# Editing a nanobody against a Microbacterium DUF402 domain-containing protein

The target is a DUF402 domain-containing protein from Microbacterium.

Target sequence: MNLYLVRNPEGVPVWVAFESDEKHLYTYVQNTGKFHLNAGLHEDFYFDHTMRYEPVDQQAAEAAILSGVGRRDERAFVHIIERYRRDLEALSPETVFGHTLNRS

Starting nanobody, numbered sequentially: EVQLVESGGGLVQPGGSLRLSCAASGFPFEEYKMSWVRQAPGKGLEWIGRIRPDGKTRYNPSLQSLVTISRDNSKNTLYLQMNSLRAEDTATYYCARFETSDSFEMYWGQGTTVTVSS

The predicted pose of the binder on its target:
């Protein structure tokens, strides 16, 4: 219920996202293997609606992650990836999927 | 190259006000949604708000009475006005531009530090 596959307007998957109880959006970043706060996606999710948000269960979210959704080009996104690696609030997949299961 | 340079940080007393500036270069600033985020010591990033090219704003509900975001597209400058500052507002404040494409990831600069202390 709080997991989404996020697609751009062309239908391409960009993120697996988790919505926390506090209404924060986290996106899975393959480069770190963790979910990171995405403040920009928060605005779109609640207000601007330029992306498509498809609710998914844990199995679908994991399949999307394994297929490479959330991978960022290390050369093109150097500064952003460095900030992800320093992110003290990043959530492990175990935390996200356990939390999602416990909300039923 | 894209550059965002924040300035205006420093020491301020509780209850005080401060205006932060962000000088932007290397991209067509007037076409971009811009944002402010902050990080208190030992804490995660907190979204403050964003401003669209047309000047419309949206704020974190917990901060909206204390902050105002504005932009001057003719000067490629983004502003954050903060009022009624408290010790909890001590943080590094970052000006952020959304990256191109469909990721909503943001590029942000080195930040400017605000310390609220008596």
């Amino acid at each position: 219920m709080n997991l989404y596959l996020v697609r751009n307007p062309e239908g391409v998957p960009v993120w697996v996202a988790f919505e926390s109880d506090e209404k924060h959006l986290y996106t899975y970043v393959q480069n770190t293997g963790k979910f990171h706060l995405n403040a920009g996606l928060h605005e779109d999710f609640y207000f601007d609606h330029t992306m498509r948000y498809e609710p998914v269960d844990q199995q679908a979210a994991e399949a999307a992650i394994l297929s490479g959704v959330g991978r960022r080009d290390e050369r093109a996104f150097v500064h952003i990836i460095e900030r992800y690696r320093r992110d003290l609030e990043a959530l492990s997949p175990e935390t996200v999927f356990g939390h999602t299961l416990n909300r039923s | 190259e894209v550059q965002l340079v924040e300035s205006g940080g420093g020491l301020v007393q509780p209850g005080g006000s401060l205006r932060l500036s962000c000088a932007a270069s290397g991209f067509p600033f007037e076409e971009y949604k811009m944002s402010w985020v902050r990080q208190a010591p030992g804490k995660g990033l907190e979204w403050i708000g964003r401003i669209r090219p047309d000047g419309k704003t949206r704020y974190n509900p917990s901060l909206q009475s204390l902050v105002t975001i504005s932009r001057d597209n003719s000067k490629n400058t983004l502003y954050l006005q903060m009022n009624s500052l408290r010790a909890e507002d001590t943080a590094t404040y970052y000006c952020a531009r959304f990256e191109t494409s469909d990721s909503f990831e943001m590029y942000w600069g080195q930040g400017t530090t605000v310390t609220v202390s008596s």

All structures and outcomes here come from prediction, not measurement.

## R58→K + F104→H

In the starting design, our first template, CDR2's R58 rests against target F47, and CDR3's F104 sits among target G40, L41, D44 and M51. The predicted outcome is a gain of affinity, so this variant becomes the template.

Both new residues keep that packing and add hydrogen bonds: K58 to the target's F47 backbone, H104 to target D44 and T50. Histidine plausibly suits this partly polar pocket, though either edit could be responsible.

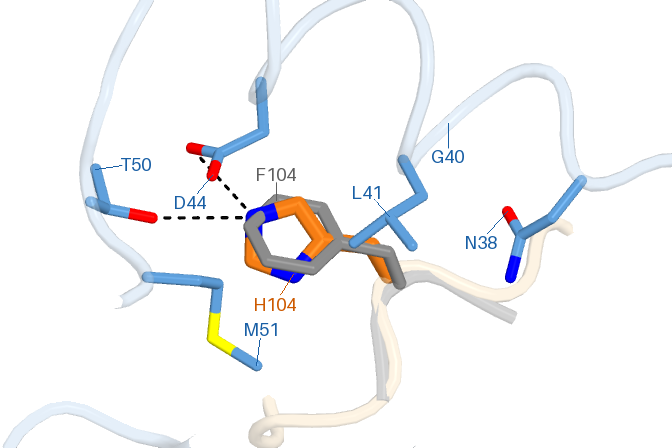
F104→H, old side chain gray and new orange, with target G40, L41, D44, T50 and M51 in blue. Here and below, any dashes link polar atoms that lie close in one sampled model; the description keeps to bonds found in a majority of the models.

## S35→R + S103→E

CDR1's S35 hydrogen-bonds to target E43, while CDR3's S103 bonds to target R72 and, through the backbone, W15. This variant is predicted to bind far more loosely.

No reliable pose emerges. Arginine may be too bulky for serine's place, but that is a guess.

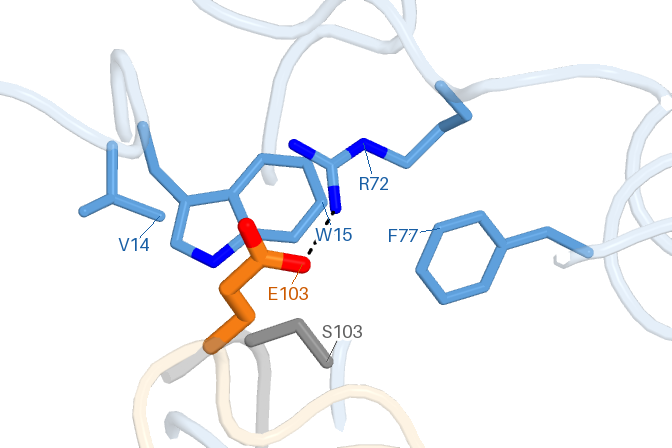
S103→E with target V14, W15, R72 and F77.

## K58→W + D102→S

K58 contacts target F47, and CDR3's D102 hydrogen-bonds to target N8, near the like-charged E10. The modelled hold on the target becomes much looser.

The binder's placement is too uncertain for contacts to explain why.

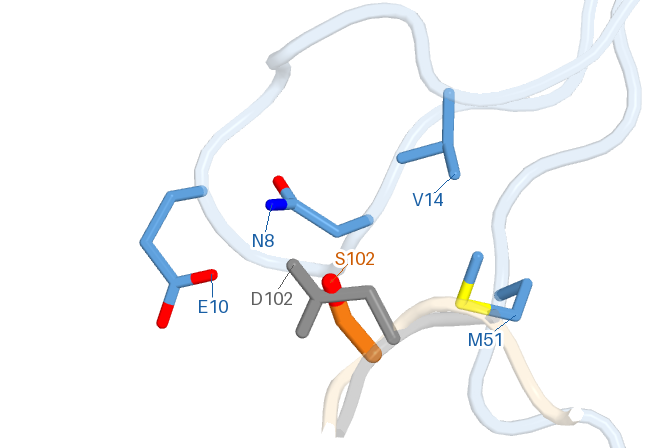
D102→S with target N8, E10, V14 and M51.

## K33→Y + S103→L

CDR1's K33 forms salt bridges with target E43 and D48, and S103 touches target W15 and R72. The edits leave a much weaker predicted binder.

There is no dependable pose to inspect, although losing a positive charge beside two carboxylates is a plausible cost.

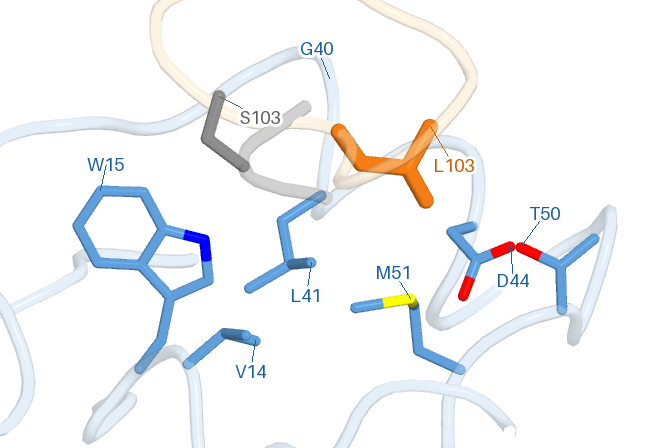
S103→L with target V14, W15, D44 and M51.

## Y59→E + Y107→H

CDR2's Y59 only grazes target F47, as CDR3's Y107 does target H79. Essentially no effect on affinity is expected, and the template stays.

Both replacements remain just as peripheral, which probably explains the indifference.

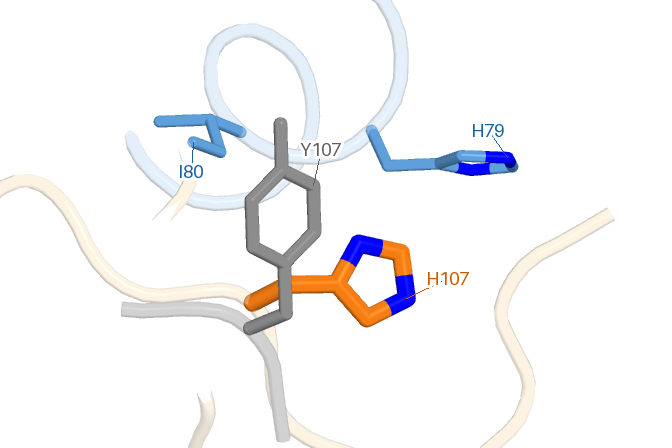
Y107→H with target H79 and I80.

## F98→R + S103→T

CDR3's F98 lies against target G40 and E43, while S103 meets target W15 and R72. The prediction is a gain of affinity, and both edits join the template.

R98 forms a salt bridge with target E43 and bonds to the G40 backbone. T103 packs against target V14, W15 and R72, with backbone bonds to W15 and N38. Better charge pairing and threonine's extra methyl may both help, despite binder H104 losing its bond to target D44.

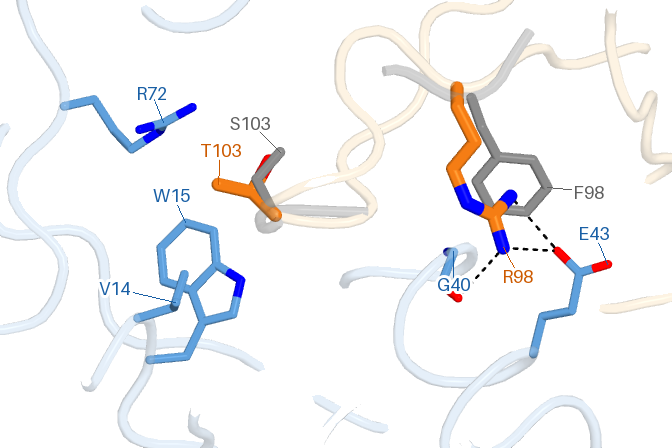
F98→R + S103→T with target V14, W15, G40, E43 and R72.

## R98→M + H104→N

R98 holds target G40 and E43, and H104 fills the pocket beside target T50. This variant is modelled as binding far more loosely.

M98 finds no lasting partner, and N104 keeps only target L41 and D44. Lost charge and a less well filled pocket are likely causes.

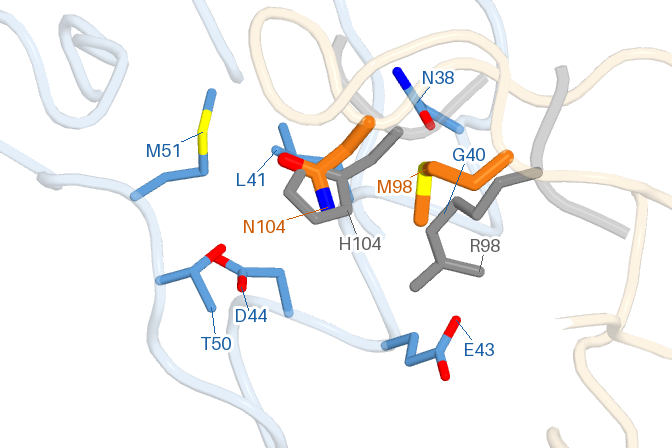
R98→M + H104→N with target G40, L41, E43, D44, T50 and M51.

## S35→H + E105→Y

S35 bonds to target E43. CDR3's E105 lies against target W15 and I80, pairs with R72 and hydrogen-bonds to Y84. The predicted grip is much looser.

The variant has no convincing pose. Either ring could crowd its site, and tyrosine cannot replace a salt bridge.

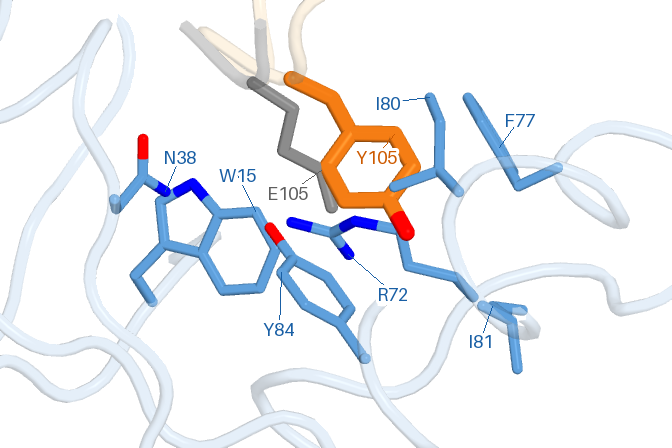
E105→Y with target W15, R72, I80 and Y84.

## R50→K + E105→D

CDR2's R50 forms salt bridges with target E43 and D48, as E105 does with target R72. These edits leave a far weaker binder in the prediction.

All three bridges survive, but D105 stops packing against target R72 and Y84. Binder S35 and T103 also lose their bonds to target E43 and N38, respectively. Shorter side chains may shift the fit, though the contacts hardly explain so large a drop.

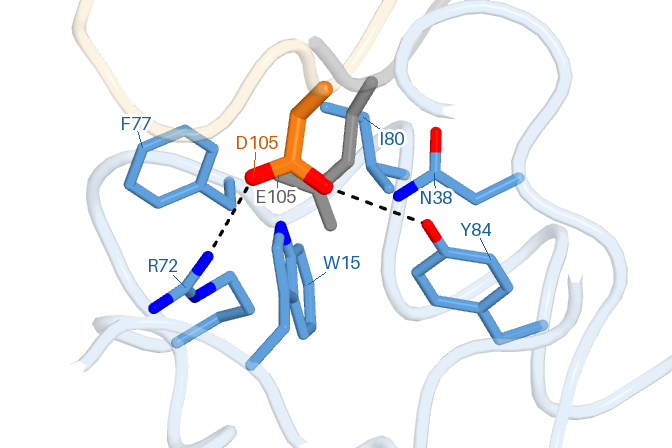
E105→D with target W15, R72, F77, I80 and Y84.

## K33→H + T103→V

K33 pairs with target D48, and T103 contacts target V14, W15, N38 and R72. The expected effect on affinity is strongly detrimental.

H33 scarcely reaches target D48, while V103 loses target R72 and the backbone bond to N38. Valine is about threonine's size, so the missing hydroxyl may matter, as may the missing lysine charge.

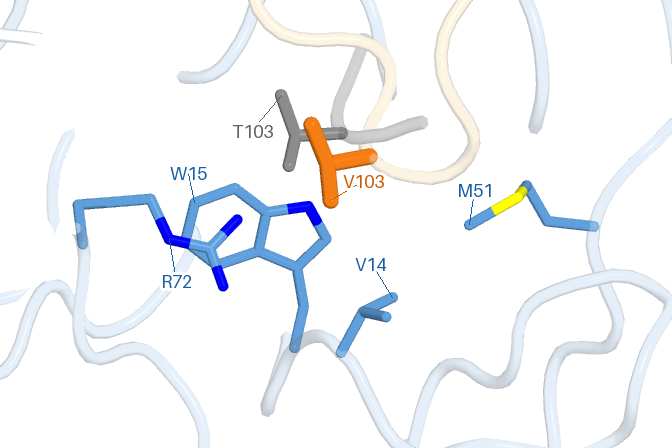
T103→V with target V14, W15, M51 and R72.

## T103→S + E105→R

T103 and E105 both lean on target W15 and R72. The predicted outcome is a large loss of affinity.

No trustworthy pose results. Serine served at 103 in earlier templates, so suspicion falls on placing arginine opposite the target's positive R72.

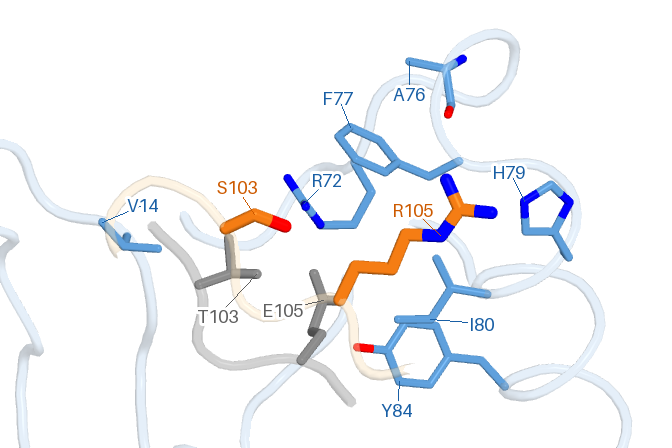
T103→S + E105→R, laid onto the template's pose, with target V14, R72, I80 and Y84.

## S35→P + Y107→D

S35 bonds to target E43, and Y107 now just brushes target R83. The variant is predicted to bind much more loosely.

D107 gains a hydrogen bond to target H79, but P35 makes none to E43. Proline lacks the hydroxyl and may also distort the binder's strand.

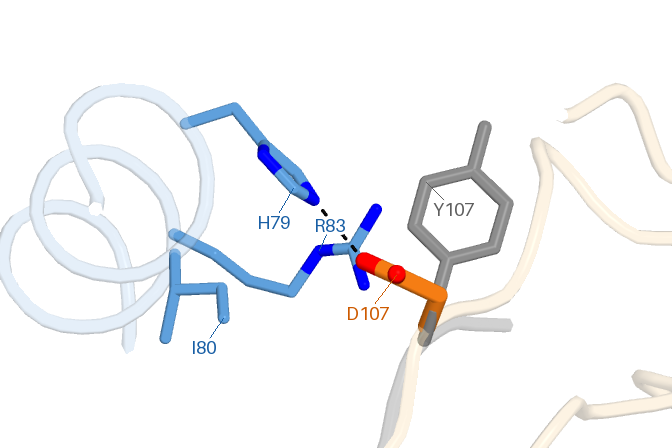
Y107→D with target H79, I80 and R83.

## R50→Y + T103→W

R50 pairs with target E43 and D48, and T103 sits against target V14, W15 and R72. The computed hold is looser.

W103 keeps both backbone bonds and also reaches target G70, so bulk apparently fits here. Y50 trades two salt bridges for a hydrogen bond to target D48 and contact with F47, which seems the likelier cost.

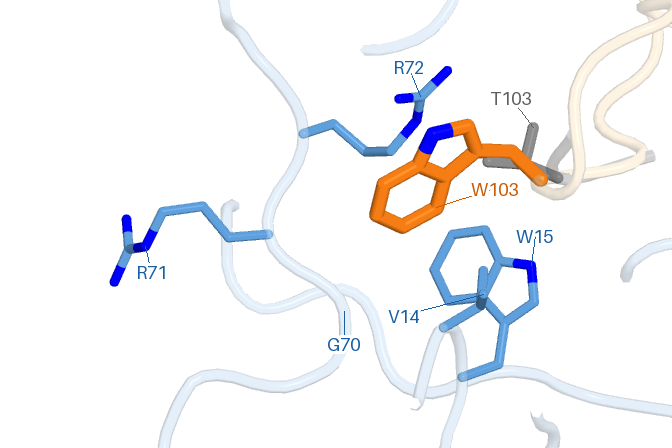
T103→W with target V14, W15, G70 and R72.

## R98→K + E105→D

R98 engages target G40 and E43, and E105 packs against target W15, R72, I80 and Y84. The pair leaves a weaker predicted binder.

K98 reproduces arginine's contacts. D105 again loses packing against target R72 and Y84, and binder T103 again loses target N38. The repetition suggests that aspartate is too short.

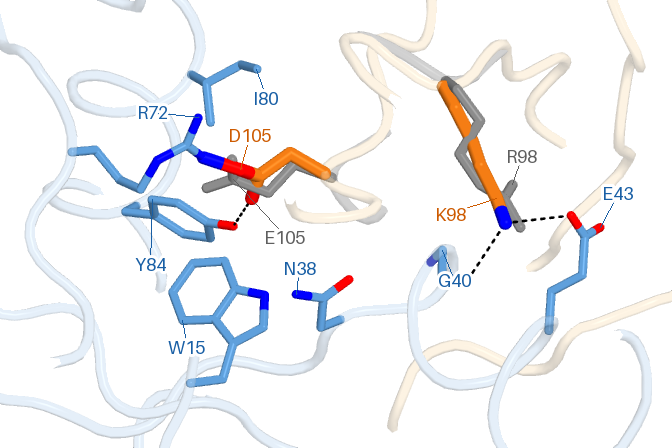
R98→K + E105→D with target N38, G40, E43, R72 and Y84.

## E31→D + M106→L

CDR1's E31 has no consistent target partner, while CDR3's M106 covers target A39 and G40. The expected effect on affinity is beneficial, and both edits enter the template.

D31 remains unengaged. L106 keeps the packing and adds a backbone bond to target R83. Leucine may seat the loop better, although neither edit is tested alone.

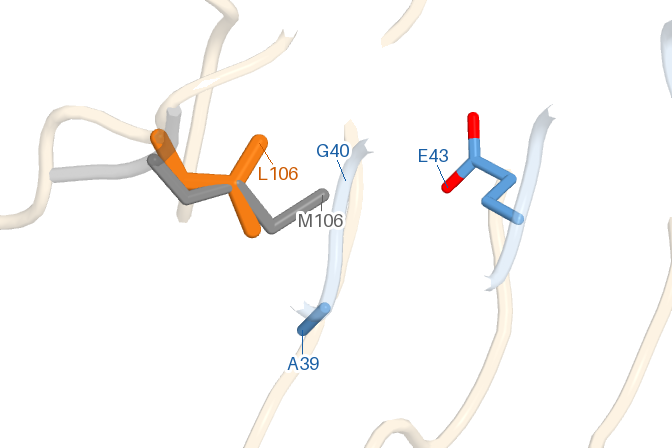
M106→L with target A39, G40 and E43.

## R50→N + D102→Y

R50 lies against target E43 and pairs with D48, while D102 skims target N8, V14 and M51. A large loss of affinity is predicted.

N50 hydrogen-bonds to target E43 and Y102 meets target V14, but binder R98 lets go of target G40. Removing the salt bridge at 50 probably contributes.

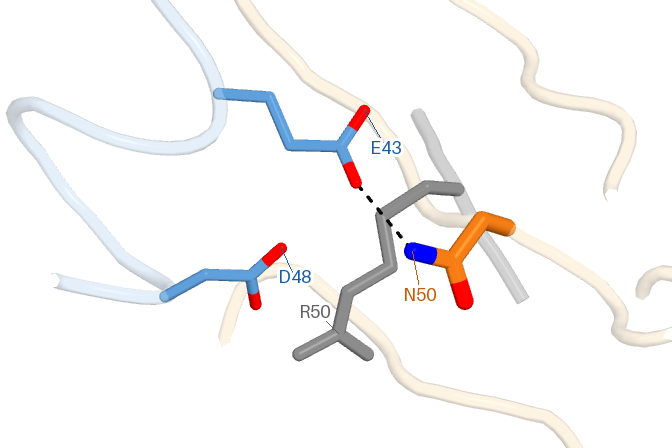
R50→N with target E43 and D48.

## What this target wants from a binder

The best design carries E31→D + R58→K + F98→R + S103→T + F104→H + M106→L. Its interface is confidently modelled, and it is predicted to bind far better than the start.

Final sequence: EVQLVESGGGLVQPGGSLRLSCAASGFPFEDYKMSWVRQAPGKGLEWIGRIRPDGKTKYNPSLQSLVTISRDNSKNTLYLQMNSLRAEDTATYYCARRETSDTHELYWGQGTTVTVSS

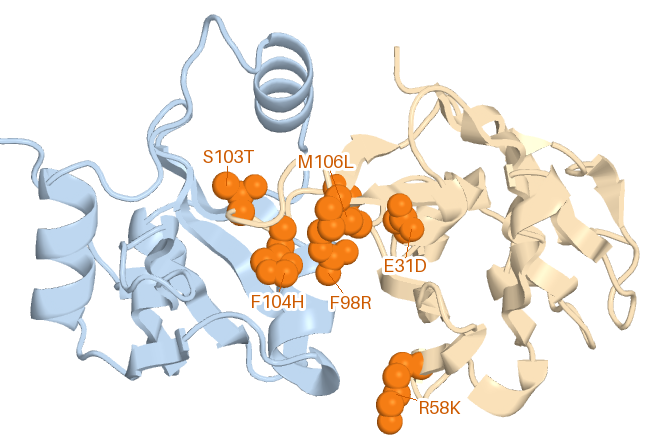
The final complex, with the target pale blue, the binder pale orange and the changed side chains as orange spheres.

Because the edits come in pairs, preferences at single positions are inferences. Opposite the target's acidic E43 and D48, the predictions favor positive side chains at binder 33, 50 and 98, supported by hydrogen bonds from the small S35 and framework W47.

Along CDR3, they favor threonine at 103, with backbone bonds to target W15 and N38, and a polar ring at 104 beside target T50. Position 105 appears to need glutamate's charge and reach toward target R72 and Y84, while leucine at 106 suits target A39 and G40.

The predictions argue against neutralizing the binder's positive cluster, putting bulk or proline at 35, and shortening E105 or changing its charge. Even conservative swaps that keep their salt bridges can lower predicted affinity.